# Changes to a nanobody against a bacterial UPF0033 domain-containing protein

Target, a bacterial UPF0033 domain-containing protein: MSTQSLQAPALTLDLKGLLCPMPIVKIAQAIKKVNVGDMVEATATDPGVLADIPAWARTSGNEVVTLERQDKLIRFVVRRLK

Starting nanobody, numbered sequentially along the chain: DVQLVESGGGLVQAGGSLRLSCAASGFTTPVLSSYWGRQAPGKGREWVSGINTETGLTAYASSVKGRFTISRDNAKNTLYLQMNNLKPEDTALYYCAKLVDYDTGLVYWGQGTQVTVSS

The predicted pose of the binder on its target:
Amino acid sequence: MSTQSLQAPALTLDLKGLLCPMPIVKIAQAIKKVNVGDMVEATATDPGVLADIPAWARTSGNEVVTLERQDKLIRFVVRRLK
Amino acid sequence: DVQLVESGGGLVQAGGSLRLSCAASGFTTPVLSSYWGRQAPGKGREWVSGINTETGLTAYASSVKGRFTISRDNAKNTLYLQMNNLKPEDTALYYCAKLVDYDTGLVYWGQGTQVTVSS
């Protein structure tokens, strides 16, 4: 039951300063540029991503791997599943 | 001929309630997500609340959570924001937005309805 290496993201996006829905639009565009199984990492400052990213992932059939907030900075990682 | 028309704003005393509506017409494709935003005097725009069409998941800015409720009536193509326990800092122009396409980023915006909360 050893810990395994985490997969590195295929893309990293800087979405700081963008207001919803723009961060969700940018992530949806980026997910199409990576292979199935790949991850896209992003940082944002609009609190709307805390709801929009999970909702988008559910609706589009993708996975939220990480979604965390520290002060005003929100970091998330999504995985393309299809 | 897509239109989003907000209504229900007005002048209300602190502690009061208002219900905003956003009537939608002219959409030829399904709406993916619906949002409320606001812009207060002397401040930038603030995201207030959102609801995803397929899942019904909602979210709120921390400043309004527990006081505001986003909802919808799909038969009437109308989005609502129930605002309770209003505070002077809630004074703003409130507008709705609807995202229709993740690939193109196409978003439609309303013109807004003014909410003024007196102390």

All structures and binding outcomes here are computed predictions, with no measurements behind them.

## L99Y+T104S

L99Y+T104S probably leaves the nanobody binding less tightly than the starting design, which remains the baseline (the best design so far). In CDR3, L99 rests against target P21, while T104 has no steady partner. The variant cannot be placed reliably on the target. Tyrosine may be too bulky beside the proline, but its effect is not separable from that of T104S.

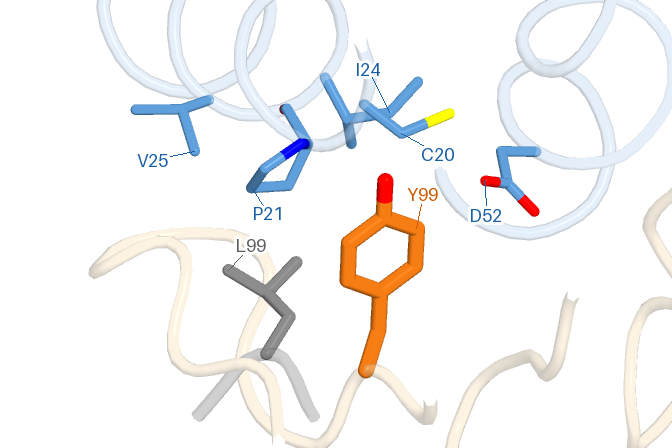
L99Y near target C20, P21 and I24, with the old side chain gray, the new one orange and target residues blue. The close-ups each come from a single predicted structure, whose polar contacts are dashed; the text goes by what most predictions agree on, which may be fewer bonds.

## Y35K+N52I

The predicted effect of Y35K+N52I on binding is unfavorable. In the baseline, CDR1 Y35 lies against target P21 and D52, and CDR2 N52 meets target A55. Lysine could in principle pair with the target aspartate, but it gives up an aromatic surface, and no dependable binding arrangement emerges.

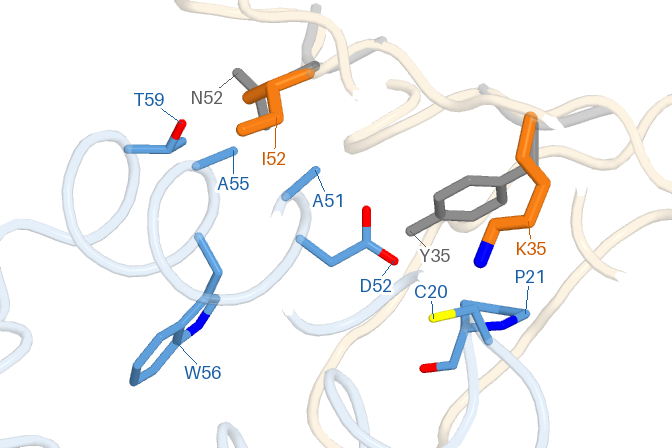
Y35K+N52I overlaid on the baseline pose, near target P21, D52 and A55.

## E54D+G105K

Compared with the baseline, E54D+G105K shows a predicted loss of affinity. CDR2 E54 contacts target T59, and CDR3 G105 grazes target V25. Aspartate has less reach, and lysine adds bulk and charge where there was no side chain. Either could hurt, though the variant's placement is too uncertain to tell.

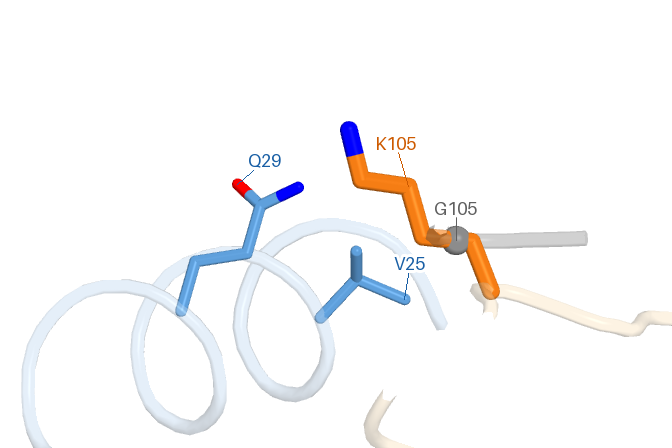
G105K beside target V25 and Q29.

## Y35K+V107Y

Once Y35K+V107Y is introduced, the nanobody is expected to become a weaker binder. Binder Y35 and CDR3 V107 both lean on target P21, so the changes may disturb the fit around that ring. No reliable complex is found. Both variants with Y35K fare worse, but neither tests it alone.

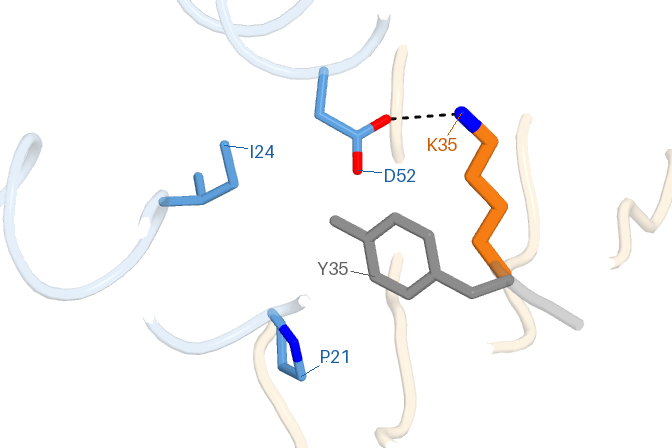
Y35K with target P21, I24 and D52.

## N52D+V107T

N52D+V107T probably makes the nanobody bind more tightly, and this prediction makes it the new baseline. Binder residue 52 trades its contact with target A55 for a salt bridge to R58, on the same helix. Binder T107, more polar than valine, only brushes target P21.

Elsewhere, binder E54 gains contact with target R58, binder A59 meets target L50, and framework R45 hydrogen-bonds to the backbone of target C20. Binder Y35 leaves target P21. The new charge pair is a plausible source of the gain, although the two changes are not tested separately.

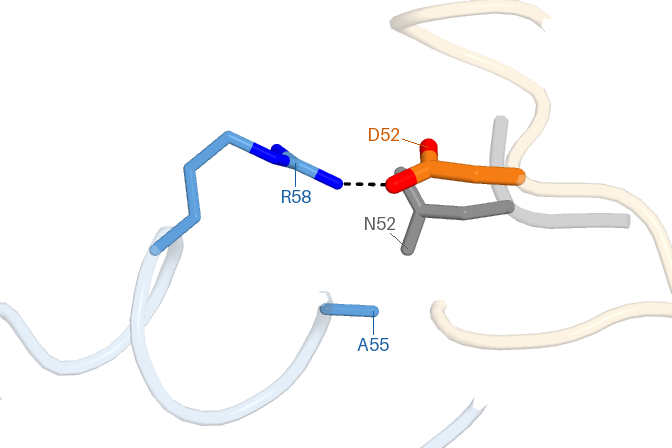
N52D near target A55 and R58, with the old binder overlaid on the new pose.

## D52M+G105Y

D52M+G105Y is computed to be strongly unfavorable. Methionine cannot keep binder D52's salt bridge to target R58, and tyrosine puts a large ring where binder G105 skims target P21 and V25. Lost charge pairing and crowding are both possible causes, with no trustworthy pose to distinguish them.

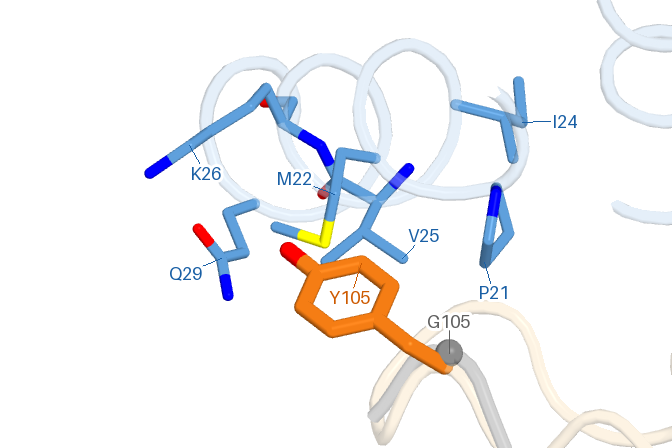
G105Y overlaid on the baseline pose, near target P21, M22 and V25.

## D103H+T107V

Against the baseline, D103H+T107V shows a large predicted loss of affinity. CDR3 D103 forms a salt bridge with target K32, which histidine cannot replace. T107V restores the starting valine near target P21. The variant has no well-defined placement, and the missing negative charge is one likely reason.

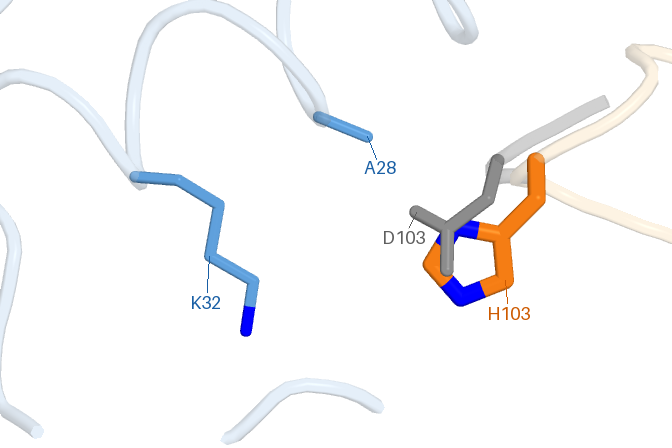
D103H beside target A28 and K32.

## D52E+D103L

With D52E+D103L, the nanobody is predicted to become a much weaker binder. The two binder aspartates pair with target R58 and K32, respectively. Glutamate keeps the charge on a longer side chain, whereas leucine offers the lysine no charged partner. The new contacts are uncertain, but the result again suggests that an acid at 103 matters.

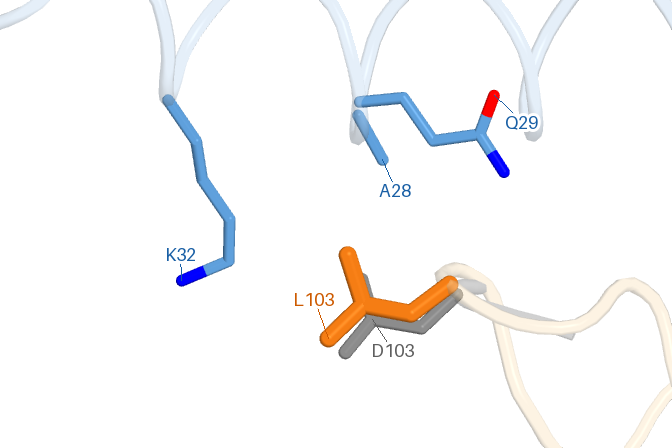
D103L near target A28, Q29 and K32.

## E54Q+Y102I

E54Q+Y102I is expected to leave the nanobody binding far less tightly. Binder E54 forms a salt bridge to target R58 in this baseline. CDR3 Y102 sits against target I24 and W56 and hydrogen-bonds to the W56 backbone. The changes remove a charge, a ring and a hydroxyl together, which may be why no convincing complex results.

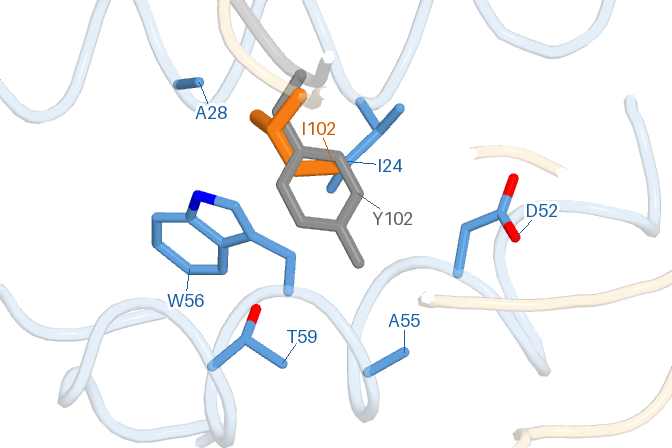
Y102I among target I24, A28, W56 and T59.

## T53P+L106E

The modelled effect of T53P+L106E is favorable, and both changes join the baseline. Neither CDR2 position 53 nor CDR3 position 106 steadily touches the target before or after, so contacts do not explain the gain. Proline might stiffen the loop between binder D52 and E54, and glutamate might suit an exposed site better than leucine.

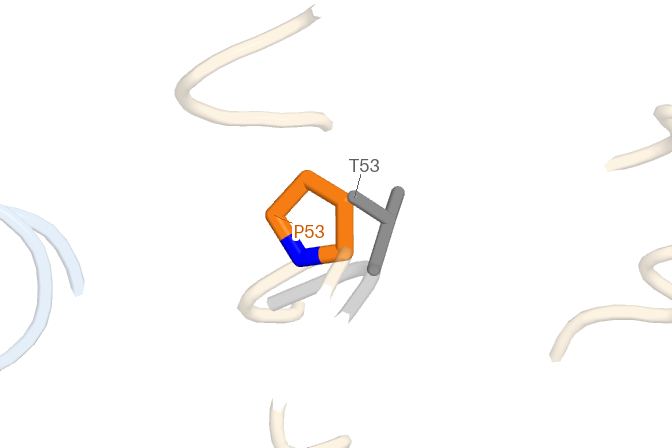
T53P, with no target residue close enough to be drawn.

## D52N+T107V

Relative to the new baseline, D52N+T107V shows a large computed loss of affinity. Both binder residues regain their starting contacts, N52 with target A55 and V107 with target P21. The salt bridges from binder positions 52 and 54 to target R58 disappear, and binder Y102 loses its hydrogen bond to target W56 and its contact with T59. The restored packing apparently cannot make up for these losses.

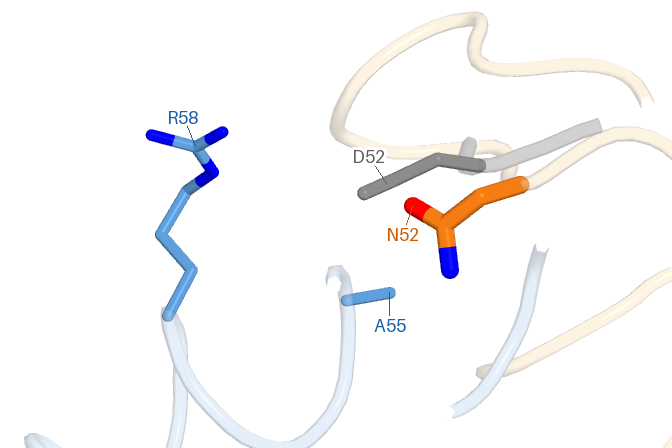
Binder D52N beside target A55 and R58.

## S33Y+T55D

Once S33Y+T55D is introduced, predicted binding becomes much weaker. In the baseline, CDR1 S33 hydrogen-bonds to target D52, and CDR2 T55 lies against target R58. The variant cannot be positioned with confidence. Tyrosine may not fit the serine's space, and another acid near binder D52 and E54 may concentrate too much negative charge.

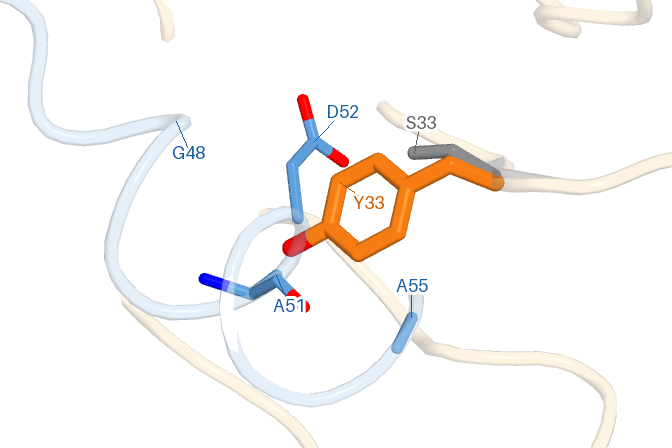
S33Y overlaid on the baseline pose, near target A51, D52 and A55.

## S33R+L57Y

S33R+L57Y is predicted to leave the nanobody holding the target far less tightly. Binder R33 replaces the serine's hydrogen bond with a salt bridge to target D52, and CDR2 Y57 grazes target R58, where leucine had no steady contact. Binder Y35 also gains contact with target P21 and D52, including a hydrogen bond to the latter.

However, binder Y102 loses its hydrogen bond to the target W56 backbone and its contact with T59. The larger side chains may shift the interface at Y102's expense, so a new salt bridge need not mean a better design.

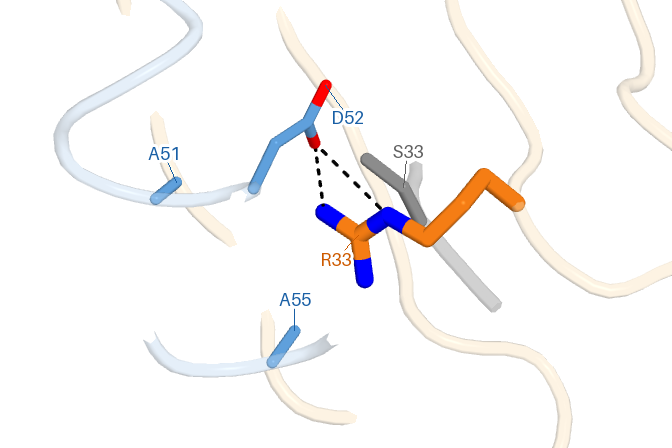
S33R with target A51, D52 and A55.

## V31I+D52E

V31I+D52E has an unfavorable predicted effect. CDR1 position 31 makes no steady contact with either side chain. Binder E52 keeps the salt bridge to target R58 and adds contact with A55, so no lost interaction explains the result. The shorter aspartate may hold the charge in a better position, though an indirect effect of V31I is also possible.

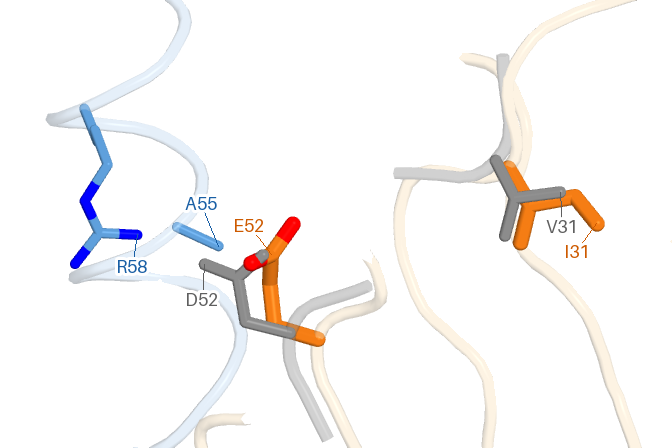
V31I+D52E, shown with target A55 and R58.

## L32I+Y102I

Compared with the baseline, L32I+Y102I shows a large drop in modelled affinity. CDR1 residue 32 only brushes target A55 in both designs. Binder I102 still meets target I24 and W56 and adds A28, but lacks tyrosine's backbone hydrogen bond and T59 contact. Framework R45 also loses contact with target L19. Hydrophobic packing alone appears insufficient at 102, although L32I may contribute.

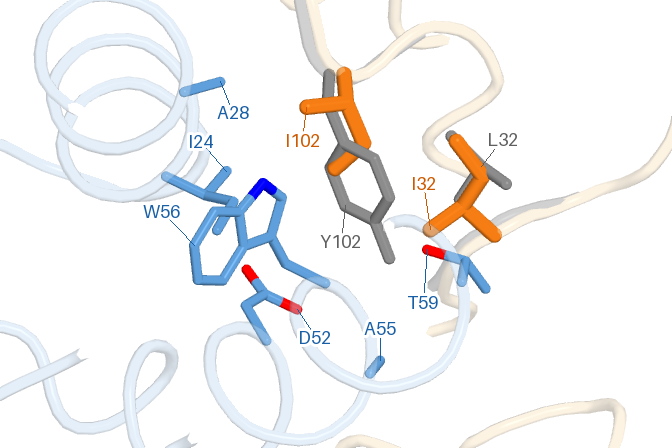
L32I+Y102I near target I24, A28, A55, W56 and T59.

## S33Y+Y102V

With S33Y+Y102V, the nanobody is expected to become a far weaker binder. Binder S33, the small partner of target D52, becomes bulky. Valine at 102 has neither tyrosine's reach across target I24, W56 and T59 nor its hydroxyl. Both sites may suffer, but the variant's contacts remain unresolved.

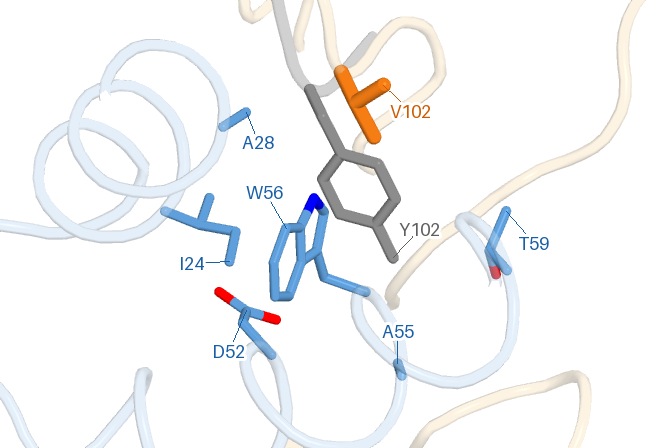
Y102V overlaid on the baseline pose, near target I24, W56 and T59.

## Y35D+Y102K

Y35D+Y102K is predicted to leave binding much looser. Binder Y35 rests on target C20 in this baseline, and Y102 covers the largely nonpolar patch around target I24 and W56. Charged side chains probably suit these surfaces poorly, and binder D35 might also repel target D52. No reliable pose is available to check either idea.

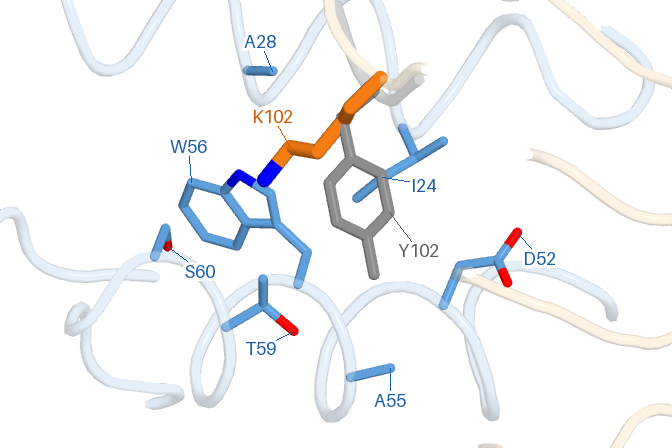
Y102K overlaid on the baseline pose, near target I24, W56 and T59.

## N52D+T53P+L106E+V107T

The best design carries these four changes. It is predicted to bind far better than the start, with moderate confidence in its modelled interface.

Final sequence: DVQLVESGGGLVQAGGSLRLSCAASGFTTPVLSSYWGRQAPGKGREWVSGIDPETGLTAYASSVKGRFTISRDNAKNTLYLQMNNLKPEDTALYYCAKLVDYDTGETYWGQGTQVTVSS

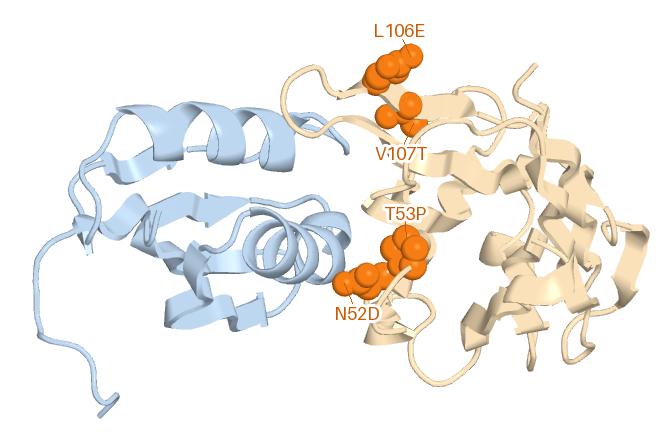
The final complex, with the target pale blue, the binder pale orange and the side chains of N52D+T53P+L106E+V107T as orange spheres.

## What the predictions favor

The predictions favor acids facing the target's basic residues: binder D52 and E54 at target R58, and binder D103 at target K32. They favor tyrosine at 102, which combines packing against target I24, W56 and T59 with a backbone hydrogen bond, and a small hydrogen-bond donor at 33, facing target D52. Binder P53, E106 and T107 accompany the gains with little or no direct contact.

Binder Y35, L99 and framework R45 and W47 cover target L19 to P21, with W47 also reaching P47 and G48. Binder A59 meets target L50 and A51, and the backbone of binder Y60 hydrogen-bonds to target R69. Binder K65 puts a like charge near that arginine, a possible weakness that no variant tests.

The predictions disfavor variants that remove those acids, lengthen binder D52, replace Y35 or Y102, or add bulk at binder positions 33, 99 or 105. Because every variant pairs two changes, each single-position preference is an inference.